Side-chain changes in an antibody Fv against a helix-turn-helix protein

The starting design is an antibody Fv modelled against a helix-turn-helix domain-containing protein from Bacillales. Its VH domain sits mainly on the target's helices, while VL lies along an adjoining loop. All structures and outcomes here come from computation, not from laboratory measurement.

Target sequence: MKLTVKPRLGAVLSKLGWSQSELSRRSGVSQSSISRFDNSERHYDWHVASIMKATGAKYEELFEVKETEEDAE

Starting design: VH: QVQLVQSGAEVKKPGASVKVSCKASGYSIEDYETNWVRQATGQGLEWMGWMSADGSETGYAQKFQGRVTMTRNTSISTAYMELSSLRSEDTAVYYCARVIIVDTSSSSFRMDVWGQGTTVTVSS VL: QSVLTQPPSVSAAPGQKVTISCSGSSSNIGGGYVYWYQQLPGTAPKLLIYSNNKRPSGIPDRFSGSKSGTSATLGITGLQTGDEADYYCGTSSYDPDLPQVFGGGTKLTVL

The two are predicted to dock like this:
Amino acid sequence: MKLTVKPRLGAVLSKLGWSQSELSRRSGVSQSSISRFDNSERHYDWHVASIMKATGAKYEELFEVKETEEDAE
Amino acid sequence: QVQLVQSGAEVKKPGASVKVSCKASGYSIEDYETNWVRQATGQGLEWMGWMSADGSETGYAQKFQGRVTMTRNTSISTAYMELSSLRSEDTAVYYCARVIIVDTSSSSFRMDVWGQGTTVTVSS
Amino acid sequence: QSVLTQPPSVSAAPGQKVTISCSGSSSNIGGGYVYWYQQLPGTAPKLLIYSNNKRPSGIPDRFSGSKSGTSATLGITGLQTGDEADYYCGTSSYDPDLPQVFGGGTKLTVL
Repeated sequence: MKLTVKPRLGAVLSKLGWSQSELSRRSGVSQSSISRFDNSERHYDWHVASIMKATGAKYEELFEVKETEEDAE
Repeated sequence: QVQLVQSGAEVKKPGASVKVSCKASGYSIEDYETNWVRQATGQGLEWMGWMSADGSETGYAQKFQGRVTMTRNTSISTAYMELSSLRSEDTAVYYCARVIIVDTSSSSFRMDVWGQGTTVTVSS
Repeated sequence: QSVLTQPPSVSAAPGQKVTISCSGSSSNIGGGYVYWYQQLPGTAPKLLIYSNNKRPSGIPDRFSGSKSGTSATLGITGLQTGDEADYYCGTSSYDPDLPQVFGGGTKLTVL
């Protein structure tokens, strides 16, 4: 059983009606980093924590987590 | 009129450092991300890194991590890229570029304005 | 060694059309937006296509872009001698160590 994780920051911002610039002001994370968030497999812990604090989003709202059958032993 | 004007050509020995300047006019460097890209003679483009519009973060290609530093002086509208521990394979034309990020909930990047390039030659 | 693969060269006569391919992976083209740059001899690159298929102001509609799966294509119709240049695809990458990647470039010769 393997977990796959897909970032969903764009969806979180769309639900809030926030631009990336607004998130940047609220979180202290640069717009350069925010713009790359959904197209990266790795994120700094402090980016994730800052974004969650600023948006109020829970981890499972910011990241789509799925179980897959692709654990090829 | 938006433009980026870079410092002149440099000749360096292996082990030295080079600092390339990139002066912006027609816009505020505080409003846009700046990227640096290099191109060895007869070769393709190689991305080196970015500096965020607010100057708070940089992101470097792993290949250059530890050797590259991107800075700026907003009072003179100038960005800098410094590459240390130079080797012959660092001989290239170095470009700065302005990046447009569309300010939406989902964005794309584009380098819409490029400097003219700075030739750096590293010869032993 | 470029992360994105392009043919090294293509050629066609004036007035013809040509396509330039750009092959990547699910970690770059598959999940990101593709950009195309034109580099005329002795000049800096110039943005030609962004967001897969969009043209900046001033780029004629004979330049087009498309993306399918992990591949992208630049199309040029009505070739002119002034189109003779190197063409690079680029995209973002999931790899945080190299978040921006380019193809190796394609030299277009107009004969």

Binder residues are marked VH or VL and numbered sequentially along each chain, not by an antibody scheme. VH Trp50 and Phe109 rest against the target's helical Arg36, which forms a salt bridge with VH Glu33. VH Glu57 reaches the region around target Ser30, and CDR-H3 runs past target Gln20 and Ser21. CDR-L3 follows the target loop from Asn39 to Arg42.

1. The short version for threonine in place of VH Ser52, with lysine in place of VL Tyr94: likely much worse binding. VH Ser52 only grazes target Ser30 and Ser32, whereas VL Tyr94 lies against target Asn39, Ser40 and Glu41 and shares a backbone hydrogen bond with Glu41. The variant cannot be placed reliably on the target. Losing the aromatic ring is a plausible cause, but this round does not separate the mutations.

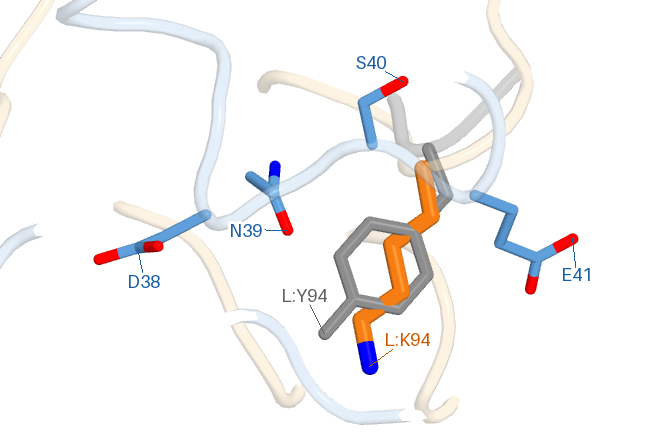
Lysine in place of VL Tyr94 near target Asp38 to Glu41, with the old side chain gray, the new one orange and target residues blue. Here and below, any dashes link polar atoms that lie close in one sampled model; a bond that most other predictions lack is treated as absent in the text.

2. Tyrosine in place of VH Trp50 gives a large loss of predicted affinity. This CDR-H2 tryptophan packs against target Ser32 and Arg36, and a broad indole ring is a good partner for arginine's flat, charged end. The smaller tyrosine may cover that surface poorly, although its pose is too uncertain to show this.

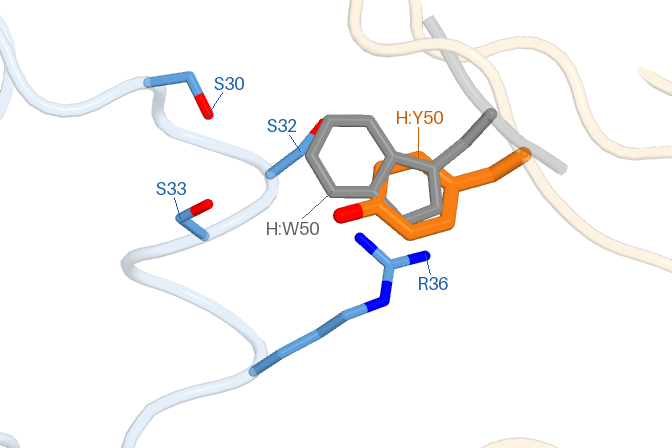
Tyrosine in place of VH Trp50, with target Ser30, Ser32, Ser33 and Arg36.

3. Lysine in place of VL Gly32 is expected to lower affinity sharply. This CDR-L1 glycine has no consistent target contact, and the variant has no dependable pose, so contacts do not explain the result. Glycine fits tight spaces and allows unusual backbone angles, either of which the loop may need.

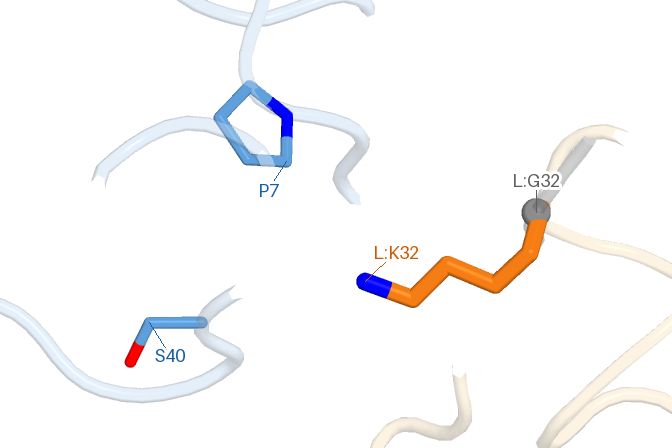
Lysine in place of VL Gly32, with target Pro7 and Ser40 and the old binder laid onto the new pose.

4. With tryptophan in place of VH Ser105, predicted binding deteriorates severely. The serine, in CDR-H3, sits against target Leu13 and Ser14, while the tryptophan variant finds no convincing position. A site that accommodates a small polar residue may lack room for so large a ring.

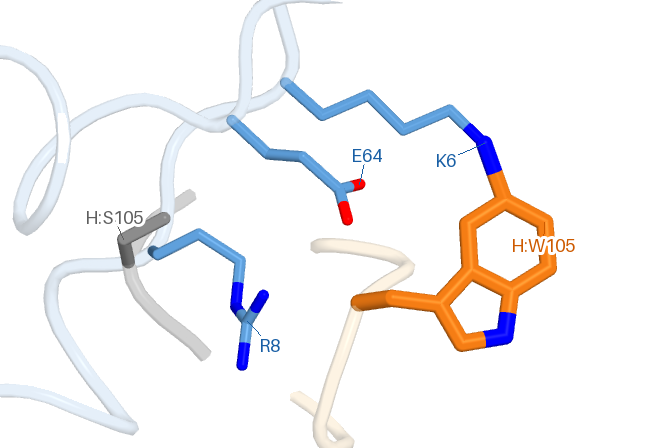
Tryptophan in place of VH Ser105, with target Lys6, Arg8 and Glu64 and the old binder laid onto the new pose.

5. With leucine in place of VL Tyr94, the modelled association seems to weaken greatly. Tyrosine's packing along target Asn39 to Glu41 gives way to an uncertain pose. Since this mutation stands alone, it suggests that hydrophobic bulk is not enough here: branched leucine offers neither a flat ring nor a hydroxyl to this polar loop. The starting design remains the best design so far.

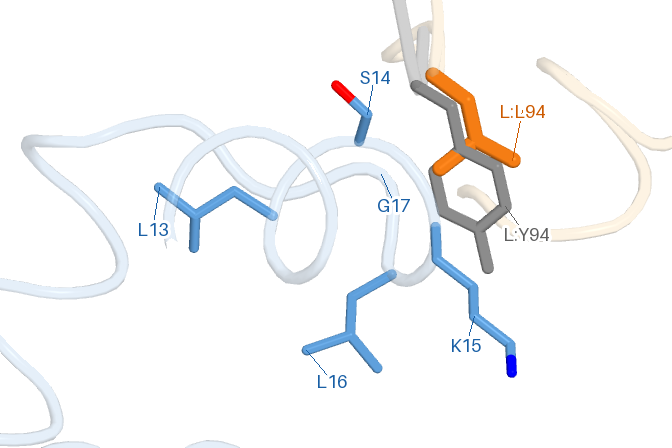
Leucine in place of VL Tyr94, with target Leu13 to Gly17 and the old binder laid onto the new pose.

6. Predicted affinity after aspartate in place of VH Thr104: improved. The threonine only brushes target Gln20, whereas the aspartate hydrogen-bonds to it through the binder's backbone. The benefit may therefore come from how CDR-H3 settles, more than from any pairing of the new charge. The mutation is carried forward.

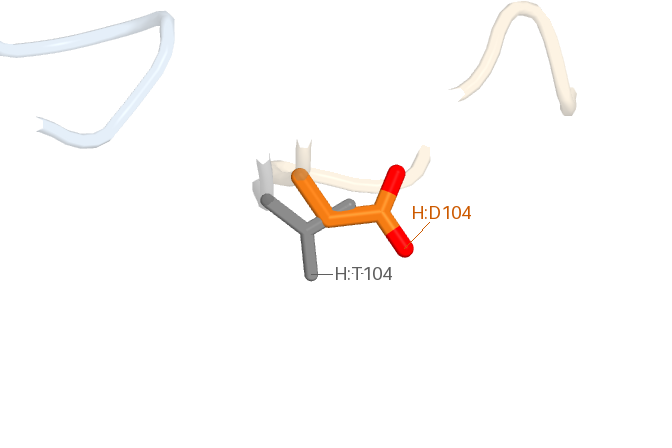
Aspartate in place of VH Thr104, with no target residue close enough to be drawn.

7. In short, tryptophan in place of VL Asp97 is predicted to bind much less well. The aspartate forms a salt bridge with target Arg42, which the tryptophan scarcely reaches. VL Pro96 also loses its packing against target Glu41. A close approach of like charges, between VL Asp95 and target Glu41, disappears, but any relief appears too small to pay for these losses. VL Asp97 stays.

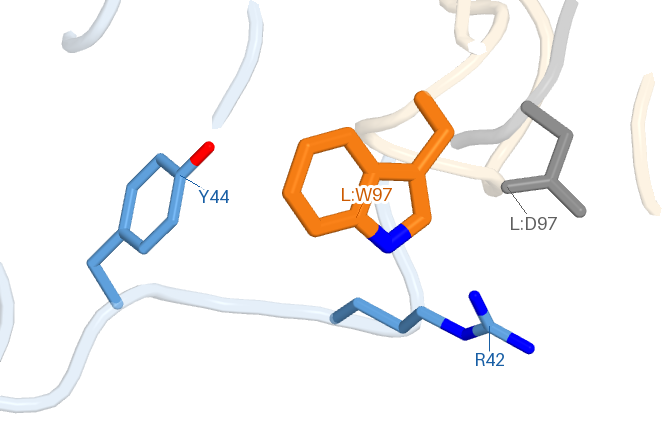
Tryptophan in place of VL Asp97, with target Arg42 and Tyr44.

8. Glutamate in place of VH Asp104, with phenylalanine in place of VL Tyr94, leads to a steep fall in predicted affinity. The backbone hydrogen bond from VH position 104 to target Gln20 is gone. The phenylalanine still meets target Ser40 but loses tyrosine's contacts with Asn39 and Glu41, and the binder shifts on the target. The longer acid, the missing hydroxyl or both could be responsible, and neither mutation is kept.

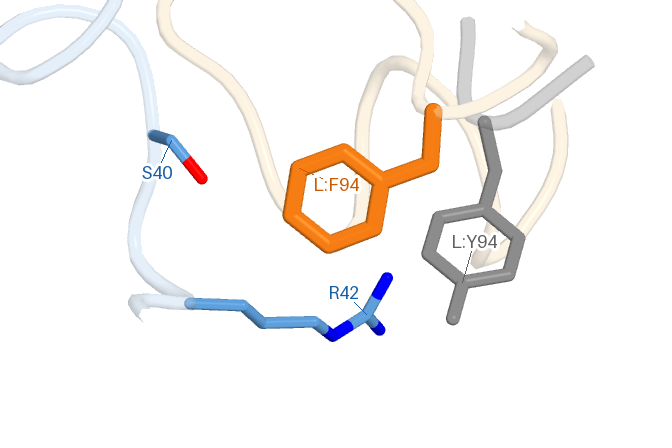
Phenylalanine in place of VL Tyr94, with target Ser40 and Arg42 and the old binder laid onto the new pose.

9. Serine in place of VH Val102 is expected to raise affinity. Valine makes only glancing contact with target Gln20, and serine touches target Gln20 and Gln31 just as lightly, so the contacts offer little explanation. A small polar residue may suit these glutamines better, or give the loop more freedom than branched valine does. VH Ser102 joins Asp104 in the best design so far.

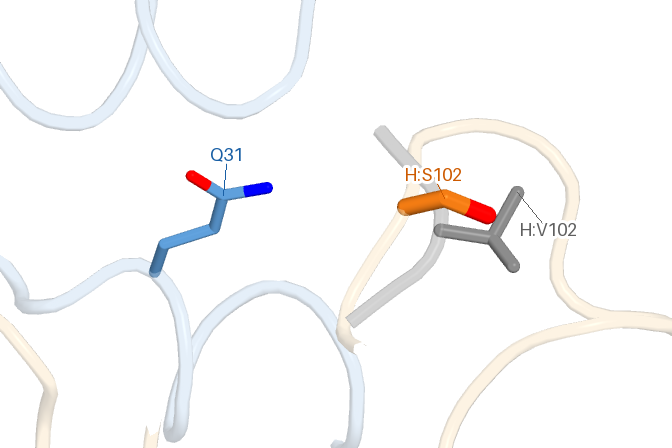
Serine in place of VH Val102, with target Gln31.

10. For the variant with tryptophan in place of VL Tyr94, computed binding deteriorates. Tryptophan preserves the packing against target Asn39 and Glu41 and the backbone hydrogen bond to Glu41, but gives up target Ser40. The penalty is milder than leucine's, suggesting that a large ring does part of the job while tyrosine fits this loop more closely. Tyrosine is retained.

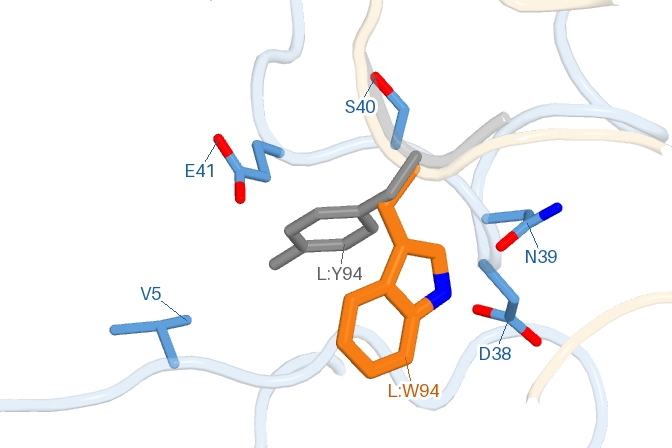
Tryptophan in place of VL Tyr94, with target Val5 and Asp38 to Glu41.

11. With tyrosine in place of VH Glu57 and threonine in place of VH Asp103, the modelled association appears far weaker. In the best design so far, VH Glu57 hydrogen-bonds to target Ser30, Ser33 and His47, while VH Asp103 lies against target Ser19 and Gln20 and bonds to the Gln20 backbone. The variant has no trustworthy pose. Each mutation removes a well-connected carboxylate, so this round cannot divide the blame, and both are dropped.

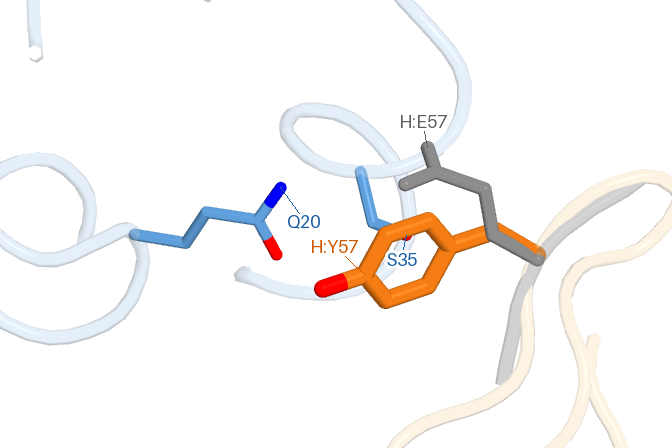
Tyrosine in place of VH Glu57, with target Gln20 and Ser35 and the old binder laid onto the new pose.

12. Predicted affinity after aspartate in place of VH Ser108 and arginine in place of VL Gly31: improved. Neither original residue has a lasting target contact. The long arginine now hydrogen-bonds to target Asn39 and the backbone of target Asp38, while the aspartate just reaches target Ser35. Elsewhere, the VH Ser102 backbone gains a hydrogen bond to target Gln20 and VH Ser107 settles against target Asn39, although VL Tyr94 loses its backbone bond to target Glu41. Arginine's contacts are the more conspicuous, but the gain belongs to the pair, and both are carried forward.

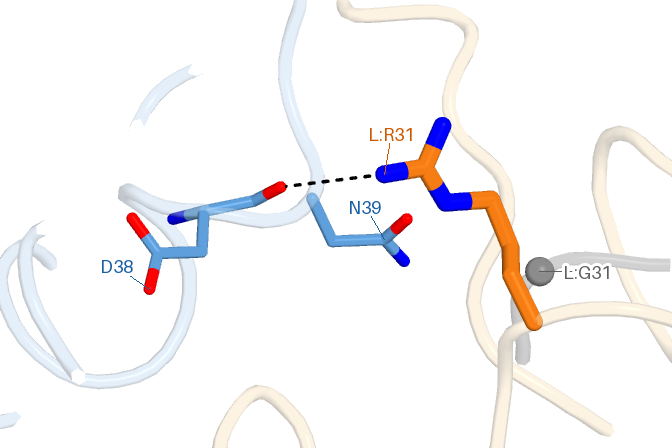
Arginine in place of VL Gly31, with target Asp38 and Asn39.

13. The prediction for alanine in place of VH Asp108: likely worse binding. The faint contact with target Ser35 vanishes, and the changes spread along CDR-H3. VH Ser102 and Asp103 lose their backbone hydrogen bonds to target Gln20, and VH Asp103 trades its hydrogen bond to target Ser19 for simple packing. VL Asp95 also comes near the like-charged target Glu41. VH Asp108 thus seems to help indirectly, perhaps by shaping the loop, and it stays.

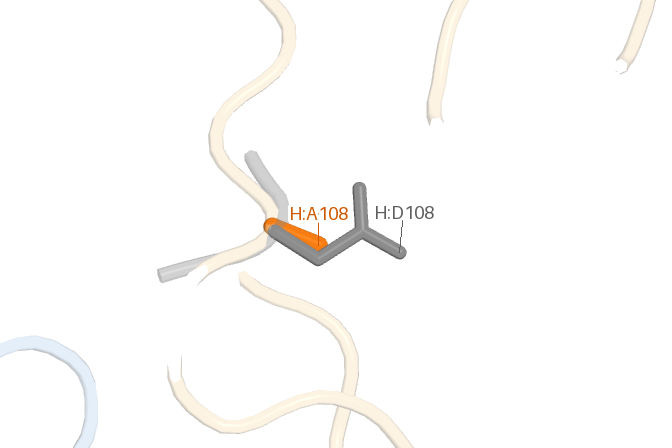
Alanine in place of VH Asp108, with no target residue close enough to be drawn.

14. Tyrosine in place of VH Glu57, now on its own, yields a large drop in predicted affinity. The glutamate hydrogen-bonds to target Ser33, His47 and both the side chain and backbone of Ser30, and rests against target Ser30 and Trp46. With tyrosine, no reliable complex emerges. A bulky phenol probably cannot replace a carboxylate among these hydrogen-bond donors. This mutation could account for round 11 by itself, leaving the effect of threonine at VH position 103 unknown.

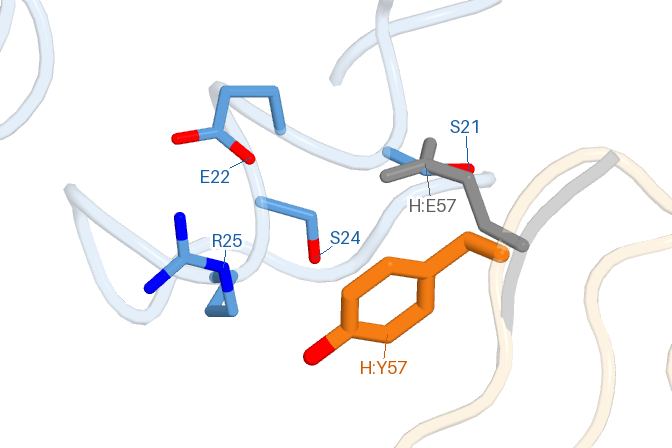
Tyrosine in place of VH Glu57, with target Ser21, Glu22, Ser24 and Arg25 and the old binder laid onto the new pose.

15. Tryptophan in place of VH Phe109 is expected to leave affinity about the same. Either ring lies against target Arg36. VH Asp103 gains packing against target Ser21, while VH Ser107 loses its packing against target Asn39. The position appears to accept either aromatic face, and the best design so far keeps phenylalanine.

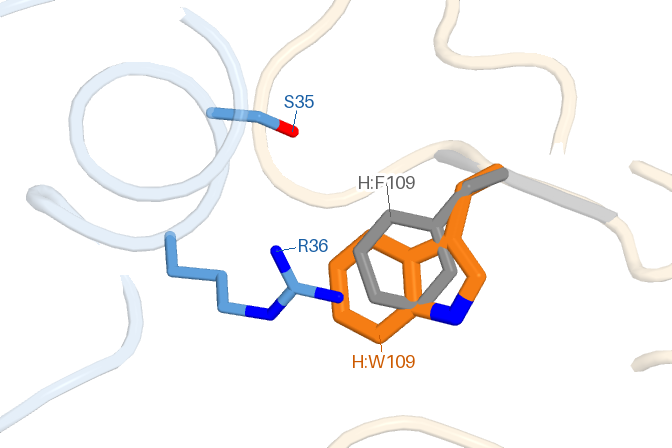
Tryptophan in place of VH Phe109, with target Ser35 and Arg36.

The best design overall is the one from round 12: VH: QVQLVQSGAEVKKPGASVKVSCKASGYSIEDYETNWVRQATGQGLEWMGWMSADGSETGYAQKFQGRVTMTRNTSISTAYMELSSLRSEDTAVYYCARVIISDDSSSDFRMDVWGQGTTVTVSS VL: QSVLTQPPSVSAAPGQKVTISCSGSSSNIGRGYVYWYQQLPGTAPKLLIYSNNKRPSGIPDRFSGSKSGTSATLGITGLQTGDEADYYCGTSSYDPDLPQVFGGGTKLTVL

It differs from the start by VH Ser102, Asp104 and Asp108 and VL Arg31. Its predicted binding is far better than the starting design's, and its interface is modelled with confidence.

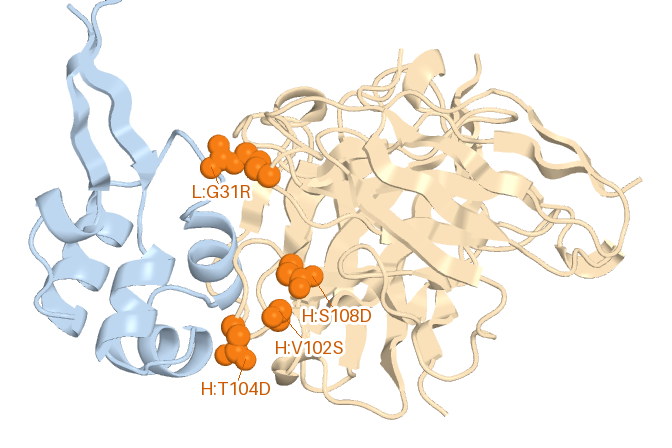
The whole final complex, with the target pale blue, the binder pale orange and the side chains that differ from the start as orange spheres.

Against this target, the predictions favor well-placed acids and closely fitting aromatic rings. They prefer VH Glu57 among target Ser30, Ser33 and His47, and VL Asp97 opposite target Arg42. VH Glu33 and Asp103 also make polar contacts, though neither is tested alone. Beside target Arg36, VH position 50 favors tryptophan over tyrosine, while VH position 109 takes phenylalanine or tryptophan. Along target Asn39 to Glu41, tyrosine is the best residue tried at VL position 94.

In CDR-H3, the predictions favor short polar side chains, with serine at VH position 102 and aspartate at 104 and 108, probably because they help the loop's backbone meet target Gln20. VL Arg31, favored together with VH Asp108, extends the interface to target Asp38. The changes to avoid are large rings in place of VH Glu57, VH Ser105 or VL Asp97, lysine in place of VL Gly32, and alanine in place of VH Asp108. The last two show that a residue can matter to predicted binding even when it has little or no contact with the target.